# Reading a minibinder interface, substitution by substitution

The target is SH3 domain-binding glutamic acid-rich-like protein: MVIRVFIASSSGFVAIKKKQQDVVRFLEANKIEFEEVDITMSEEQRQWMYKNIPPEKKPAQGNPLPPQIFNGDRYCGDYDTFFESKESNTVFSFLGLKPRLAS

The starting design is a helical minibinder of 89 residues: SRPERVMRRLLEVFTPEELVDIFERYLRKAYGDRELIEEMLDRMRNAGPRAEEVFIHIFEQWVPVEIFFNVLTDEQRERAREIIREALQ

Predicted starting complex, target first:
């Protein structure tokens, strides 16, 4: 399966853009195959994202904020959990990818 | 879209200033990123003649319709009674 990063490209909010860029730049730097899914361009994809985040991981009172990270259909997490996975050197486990033991 | 229709109806009942106050109450309950919240409020406060476009955009992207109605005062809820009924069908 391929990593999917749900983003809002035309939101215009600096706080969201910074987080989206940090995720995308990390994946590019580590040569991890991924695709961007732009929820401003597709209501269908926005609704899919909302439905496929586990209920216990959703905000109690708001819509989930981009970026949201999936491996295929499996939810990996949001920016905060991604950031923490980088800090603890568990990002490949966070993404559901095999560790780099043989390379 | 449903959020778009709801916001257009709300602008018939509330002034833009009233809606910004309601948005502020919602955003501060829903999210913890203060930089993002202030950025959204600034966009709405400075929208001027484009208020409808800006408010619809933010409402569609970030605001669950049902939860937004929970931050209305009793007076505001009465003013929006028909809008709420229609939106919750």
């Amino acid at each position: 399966m391929v990593i999917r990063v749900f983003i809002a490209s035309s939101s215009g909010f600096v706080a969201i853009k910074k987080k989206q860029q940090d995720v995308v730049r990390f994946l590019e730097a580590n040569k991890i195959e991924f695709e961007e899914v732009d929820i401003t361009m597709s209501e269908e994809q926005r609704q899919w994202m909302y439905k496929n985040i586990p209920p216990e991981k959703k905000p109690a009172q708001g819509n989930p904020l981009p970026p949201q990270i999936f491996n295929g259909d499996r939810y990996c997490g949001d920016y905060d959990t991604f950031f923490e996975s980088k800090e603890s050197n568990t990002v490949f486990s966070f993404l559901g990818l095999k560790p780099r033991l043989a390379s | 879209s449903r959020p778009e229709r709801v916001m257009r109806r709300l602008l018939e009942v509330f002034t833009p200033e009233e809606l910004v106050d309601i948005f502020e109450r919602y955003l501060r309950k829903a999210y913890g990123d203060r930089e993002l919240i202030e950025e959204m409020l600034d966009r709405m406060r400075n929208a001027g003649p484009r208020a409808e476009e800006v408010f619809i955009h933010i409402f569609e992207q970030w605001v669950p319709v049902e939860i937004f109605f929970n931050v209305l005062t009793d007076e505001q809820r009465e003013r929006a009674r028909e809008i709420i009924r229609e939106a919750l069908q």

The site centers on a hydrophobic patch formed by the target's Phe13, Ala15, Ile16, Leu65 and Pro66. Around it lie the target's positively charged Lys18, Lys19 and Arg46, and two loop stretches, Ser11 to Gly12 and Pro59 to Asn63, whose backbones can make hydrogen bonds. The binder faces this surface mainly with helices 2, 3 and 4.

Every structure and every change in binding described here is a computed prediction, unconfirmed by measurement. Each round modifies the working design, meaning the best design so far, and is compared with it.

## Round 1

Introduced into this binder, tyrosine in place of Trp62 is a predicted improvement for binding. On helix 4, the tryptophan rests against the target's Ile16, Leu65 and Pro66; the tyrosine trades Pro66 for Phe13. Next door, binder Gln61 moves its backbone hydrogen bond from target Tyr50 to Asn63. The smaller ring may fit the hydrophobic patch more comfortably, and it is carried forward.

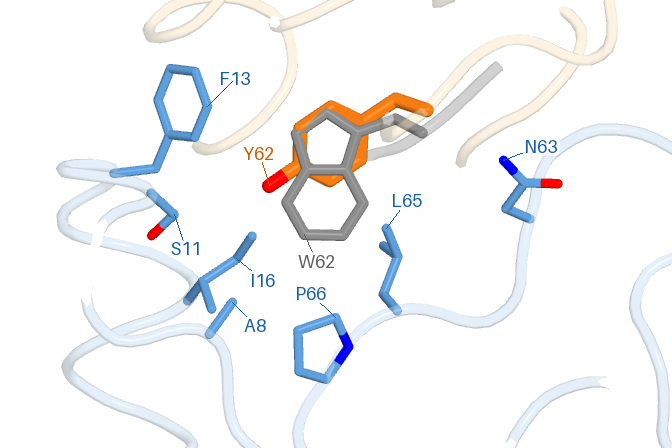
Tyrosine in place of Trp62, with the old side chain gray, the new one orange, and target residues including Phe13, Ile16 and Leu65 blue. Here and below, any dashes link polar atoms that lie close in one sampled model; the discussion ignores those that don't recur across predictions.

## Round 2

Methionine in place of Glu35, on helix 3, has an unfavorable predicted effect on binding. Both side chains touch target Ala15, but only glutamate forms a salt bridge with target Lys18. Losing that charge pair is the likely cost, and Glu35 stays.

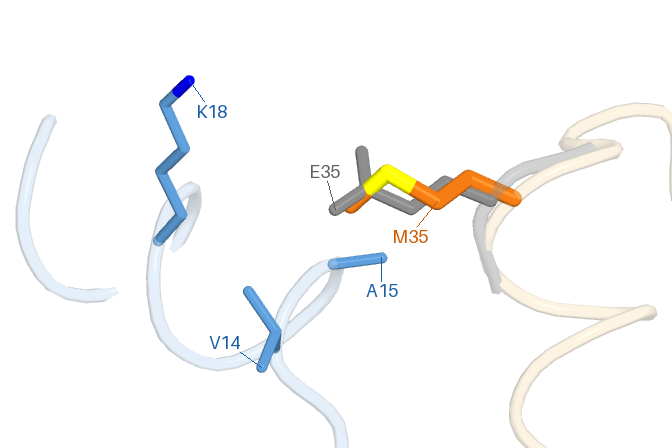
Methionine in place of Glu35, beside target Val14, Ala15 and Lys18.

## Round 3

Next to the working design, the variant with threonine in place of Lys29, aspartate in place of Gln61 and leucine in place of Val63 is predicted to bind worse. Binder positions 29 and 63 only graze the target, before and after. Asp61 gains a salt bridge with target Arg46 but gives up the backbone hydrogen bond to target Asn63. That may be a poor exchange, though the three effects cannot be separated. None is kept.

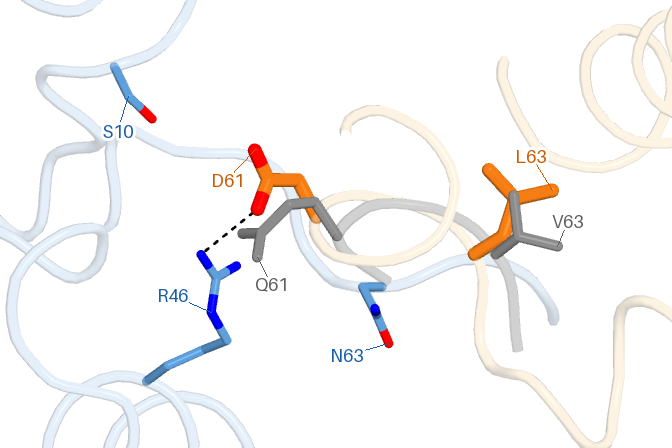
Aspartate in place of Gln61 and leucine in place of Val63, with target Arg46 and Asn63.

## Round 4

Should methionine replace Tyr26 and alanine replace Leu36, recognition of the target is expected to deteriorate sharply. Tyr26, on helix 2, hydrogen-bonds to the backbone of target Gly62, while Leu36, on helix 3, covers target Phe13, Ala15 and Ile16. The variant cannot be placed reliably, so the missing hydroxyl and lost hydrophobic bulk are only plausible causes. Both original residues remain.

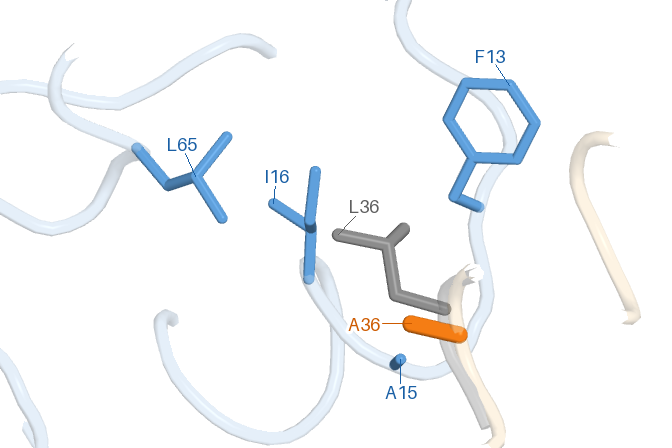
Alanine in place of Leu36, laid onto the earlier design's pose near target Phe13, Ala15 and Ile16.

## Round 5

Introduced together, asparagine in place of Asp33, lysine in place of Arg43 and threonine in place of Tyr62 are a large predicted setback. In the working design, Asp33 pairs with target Lys19, Arg43 engages target Gly12 and Phe13, and Tyr62 sits on the hydrophobic patch. A charge and a central ring disappear at once, and no dependable complex emerges to show which loss matters. The variant is set aside.

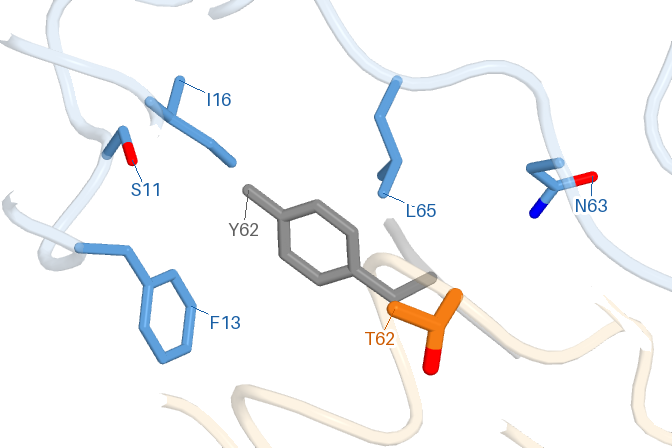
Threonine in place of Tyr62, with target Phe13, Ile16 and Leu65.

## Round 6

For isoleucine in place of Asp33 alone, the computed effect on binding is strongly unfavorable. The aspartate, in the loop between helices 2 and 3, makes a salt bridge to target Lys19 that isoleucine cannot. A branched hydrophobic residue might also strain the loop, but the variant's position on the target is uncertain. Asp33 is retained.

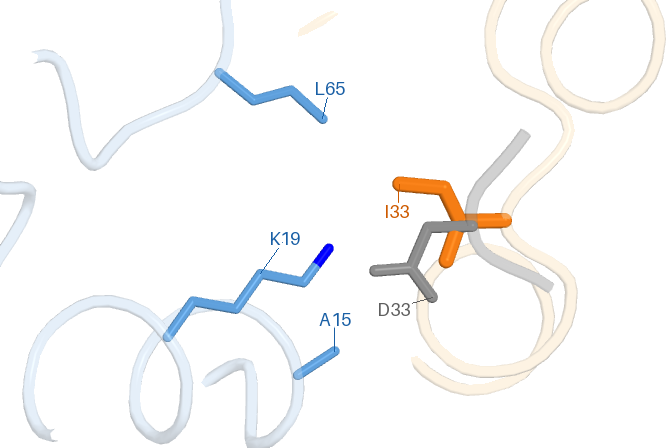
Isoleucine in place of Asp33, laid onto the earlier design's pose near target Ala15, Lys19 and Leu65.

## Round 7

Compared with the working design, a variant with asparagine in place of Asp33, leucine in place of Glu35 and valine in place of Ile67 is predicted to bind far worse. It removes the acidic partners of target Lys19 and Lys18 and shortens a helix 5 side chain that touches target Gln61. Lost charge pairing is a reasonable guess, with no trustworthy model to check it. The working design stands.

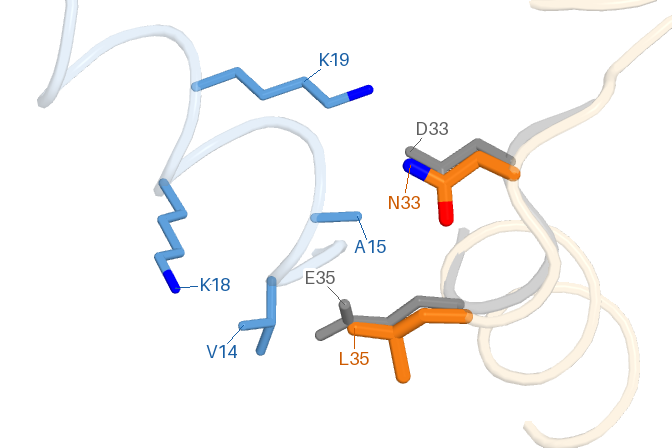
Leucine in place of Glu35 and asparagine in place of Asp33, with target Lys18 and Lys19.

## Round 8

With phenylalanine in place of Gln61 and lysine in place of Ile67, recognition is expected to improve. Phe61, on helix 4, keeps the backbone hydrogen bond to target Asn63 and adds packing against target Ile39, Thr40 and Arg46. Binder Glu60 gains a salt bridge and a backbone hydrogen bond with that arginine, although it also approaches the like-charged target Glu43.

Lys67 only brushes target Ala60 and Gln61, whereas isoleucine packs against the latter. The new ring therefore seems the likelier contributor, but neither substitution is tested alone. Both are carried forward.

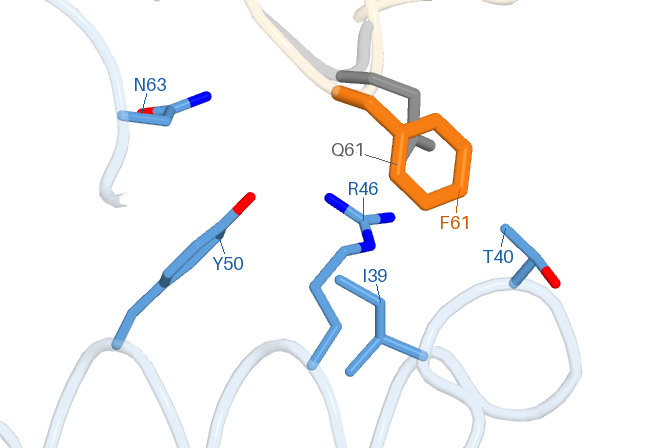
Phenylalanine in place of Gln61, with target Ile39, Thr40, Arg46 and Asn63.

## Round 9

In this binder, phenylalanine in place of Tyr26, lysine in place of Tyr31 and isoleucine in place of Phe61 amount to a large predicted setback. Phe26 still touches the target but has no hydroxyl to bond to its Gly62. Lys31, on helix 2, makes no lasting contact, whereas tyrosine lies against target Gly62 and Leu65 and bonds to the Asn63 backbone. Ile61 leaves target Ile39, Thr40, Arg46 and Asn63 for Phe13. New hydrogen bonds elsewhere apparently fail to compensate, and nothing is kept.

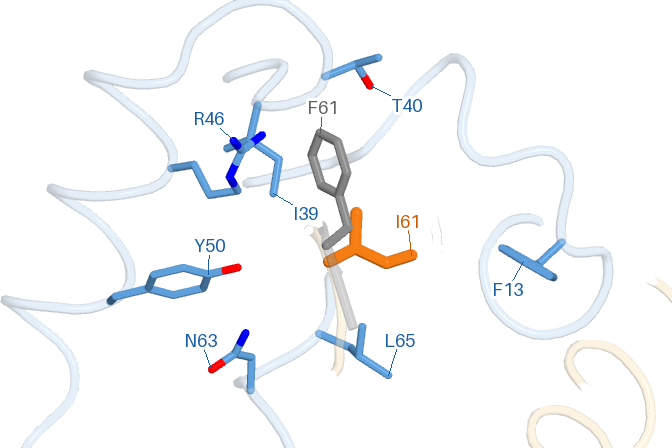
Isoleucine in place of Phe61, with target Phe13, Ile39, Thr40 and Arg46.

## Round 10

The combined effect of alanine in place of Arg43, glutamate in place of His57 and glutamate in place of Pro64 is predicted to be strongly favorable. Ala43, on helix 3, still touches target Phe13 but surrenders arginine's hydrogen bonds to the backbone of target Ser11 and Gly12. On helix 4, where histidine scarcely reaches the target, Glu57 bonds to Ser11 and the Gly12 backbone and rests against Phe13. Glu64, in a loop, replaces proline's packing against target Gly62 and Asn63 with a hydrogen bond to the Gly62 backbone.

The binder also shifts, bringing its Tyr26 and Lys29 against target Gln61 and separating its Asp33 from target Lys19. Carboxylates are good partners for exposed backbone amides, which may explain the gain, though no single substitution can claim it. All three join the working design.

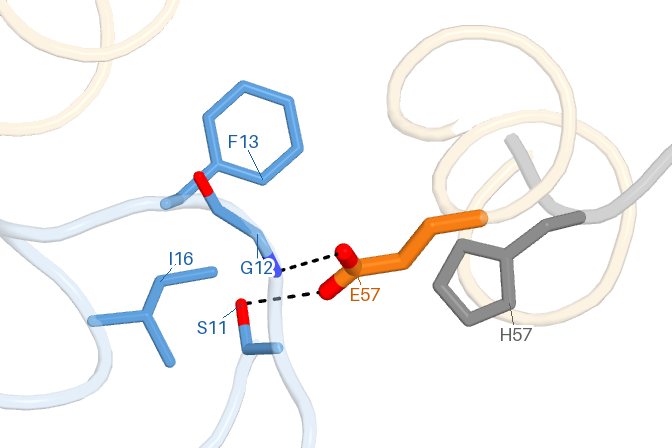
Glutamate in place of His57, with target Ser11, Gly12 and Phe13.

## Round 11

Next to this working design, the variant with tryptophan back in place of Tyr62 is predicted to bind far worse. The tyrosine now nestles against target Ile16, Leu65 and Pro66, and its backbone bonds to that of target Asn63. Tryptophan yields no convincing complex. Together with round 1, this suggests limited room for the larger ring, and Tyr62 stays.

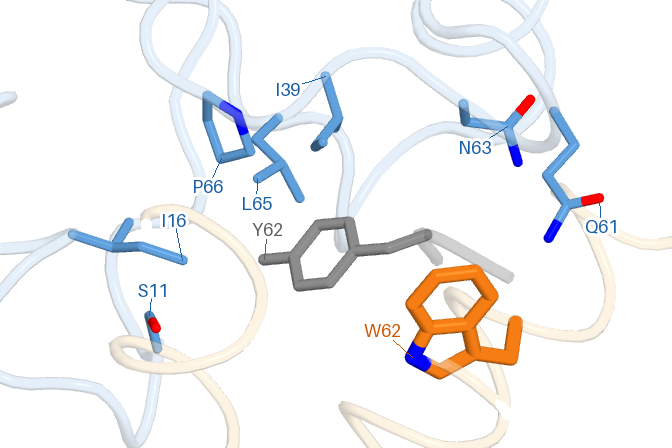
Tryptophan in place of Tyr62, laid onto the earlier design's pose near target Ile16, Leu65 and Pro66.

## Round 12

Should valine replace Leu36 and leucine replace Glu57, predicted recognition deteriorates greatly. Leu36 reaches target Ala15, Lys19 and Leu65, and the shorter valine may not. Leucine at 57 cannot reproduce glutamate's hydrogen bonds to target Ser11 and Gly12. Either loss could matter, as the variant has no reliable placement. Neither substitution is kept.

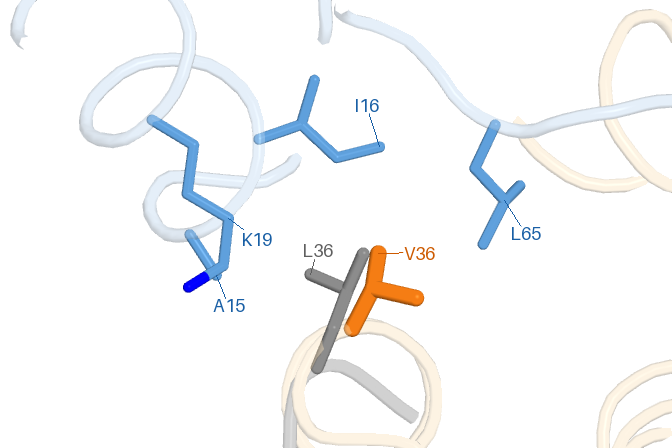
Valine in place of Leu36, laid onto the earlier design's pose near target Ala15, Lys19 and Leu65.

## Round 13

Introduced as a set, threonine in place of Tyr31, tryptophan in place of Met44 and aspartate in place of Glu64 are a major setback for predicted binding. Tyr31 spans target Pro59, Asn63 and Leu65, Met44 on helix 3 touches target Phe13, and Glu64 bonds to target Gly62. Two side chains may now be too short and one too bulky, but the modelled complex is too uncertain to say. The working design is unchanged.

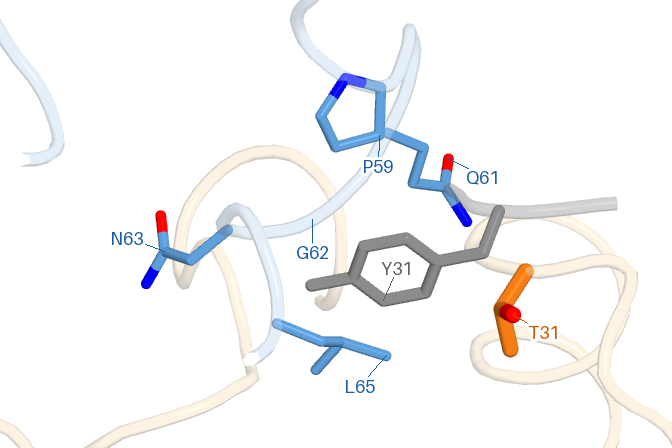
Threonine in place of Tyr31, with target Pro59, Asn63 and Leu65.

## Round 14

For isoleucine in place of Tyr31 with tyrosine in place of Phe61, the computed effect is strongly unfavorable. Ile31 keeps only target Leu65, losing Pro59 and Asn63. Tyr61 still meets target Thr40 and Arg46, but its backbone hydrogen bond moves from target Asn63 to Tyr50. Binder Tyr26 and Lys29 also release target Gln61, so a loosened grip on that loop is the probable cause. The pair is dropped.

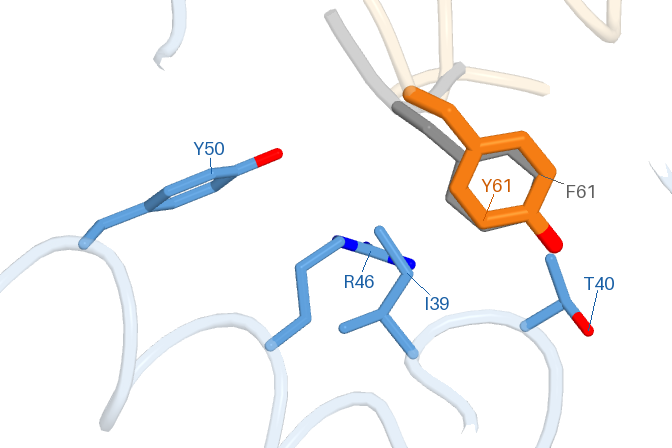
Tyrosine in place of Phe61, with target Thr40, Arg46 and Tyr50.

## Round 15

Beside the working design, the variant with glycine in place of Glu64 is predicted to bind far worse. Glycine loses the hydrogen bond to target Gly62 and merely skims target Asn63. Binder Tyr26 and Ala30 lose their backbone hydrogen bonds to the same loop, suggesting that glutamate helps hold a wider network together. Added flexibility may hurt too, and Glu64 remains.

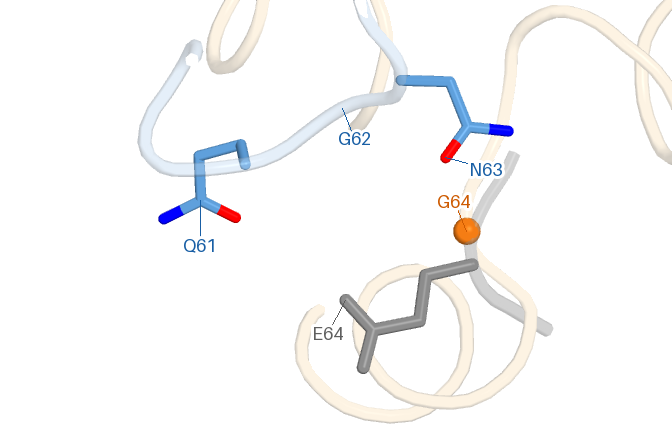
Glycine in place of Glu64, with target Gln61, Gly62 and Asn63.

## Round 16

If glutamate takes the place of Tyr26, recognition is expected to deteriorate severely. Tyrosine lies against target Gln61 and makes a backbone hydrogen bond with it, while glutamate hardly touches it. Binder Ala30 and Tyr31 lose contacts with that loop as well. The ring appears to help seat helix 2, and it is retained.

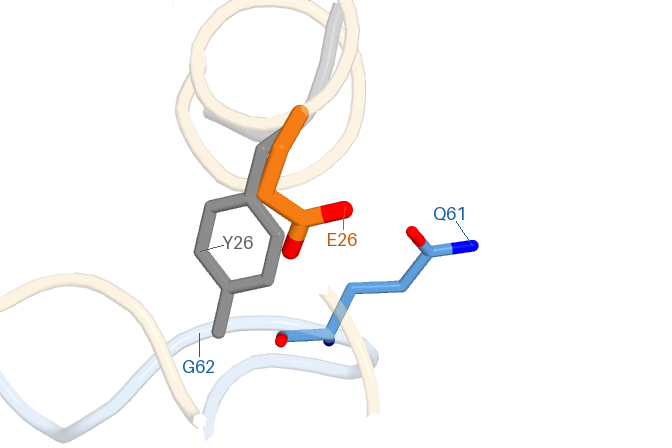
Glutamate in place of Tyr26, with target Gln61 and Gly62.

## Round 17

Introduced into this binder, phenylalanine in place of Ala43 is a large predicted setback. Both residues contact target Phe13, but with the ring the binder shifts, and its Tyr26 and Ala30 lose their hold on target Gln61 and Ala60. Extra bulk here seems to disturb contacts elsewhere, consistent with the shift that accompanies the removal of arginine in round 10. Ala43 stays.

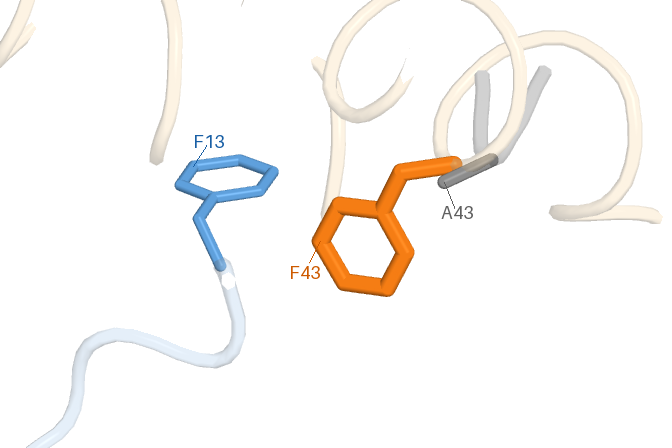
Phenylalanine in place of Ala43 beside target Phe13, with the old binder laid onto the new pose.

## What this target wants from a binder

The best design overall comes from round 10 and is predicted to bind far better than the start. It carries Ala43, Glu57, Phe61, Tyr62, Glu64 and Lys67.

Its sequence is: SRPERVMRRLLEVFTPEELVDIFERYLRKAYGDRELIEEMLDAMRNAGPRAEEVFIEIFEFYVEVEKFFNVLTDEQRERAREIIREALQ

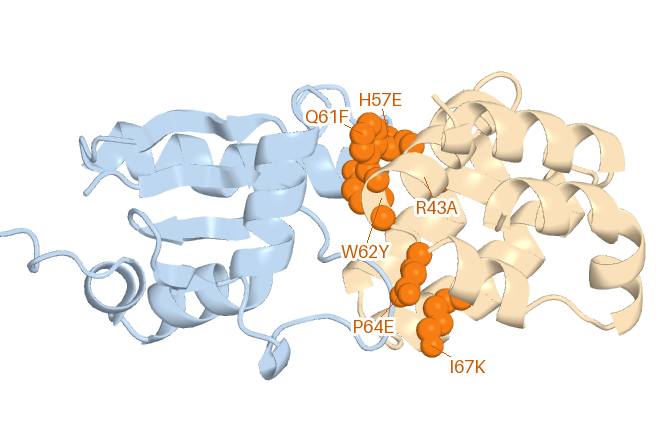
The whole final complex, with the target pale blue, the binder pale orange, and side chains that differ from the start as orange spheres.

The predictions favor a hydrophobic center of carefully matched size. Binder Leu36, Met40, Met44, Ile58 and Tyr62 cover the patch around target Phe13, Ile16 and Leu65, while binder Phe61 lies against target Thr40 and Arg46. Larger residues can cost a great deal: tyrosine is preferred to tryptophan at 62, and alanine to phenylalanine at 43.

They also favor a hold on both target loops. Binder Glu57 offers hydrogen-bond acceptors to target Ser11 and Gly12, while the binder's aromatic Tyr26 and Tyr31 and long, acidic Glu64 engage target Pro59 to Asn63. Every variant that replaces one of these four, or shortens Leu36, fares far worse in the predictions, although only positions 26 and 64 are tested singly.

At the rim, the predictions favor acidic over hydrophobic residues at binder positions 33 and 35, at least in the earlier pose. Yet the salt bridge from Asp33 to target Lys19 is absent in the best design, where binder Arg34 pairs with target Asp78 and Asp80, and it returns in several much poorer variants. Regaining that one charge pair is not predicted to make up for a looser hold on the loop around target Gln61.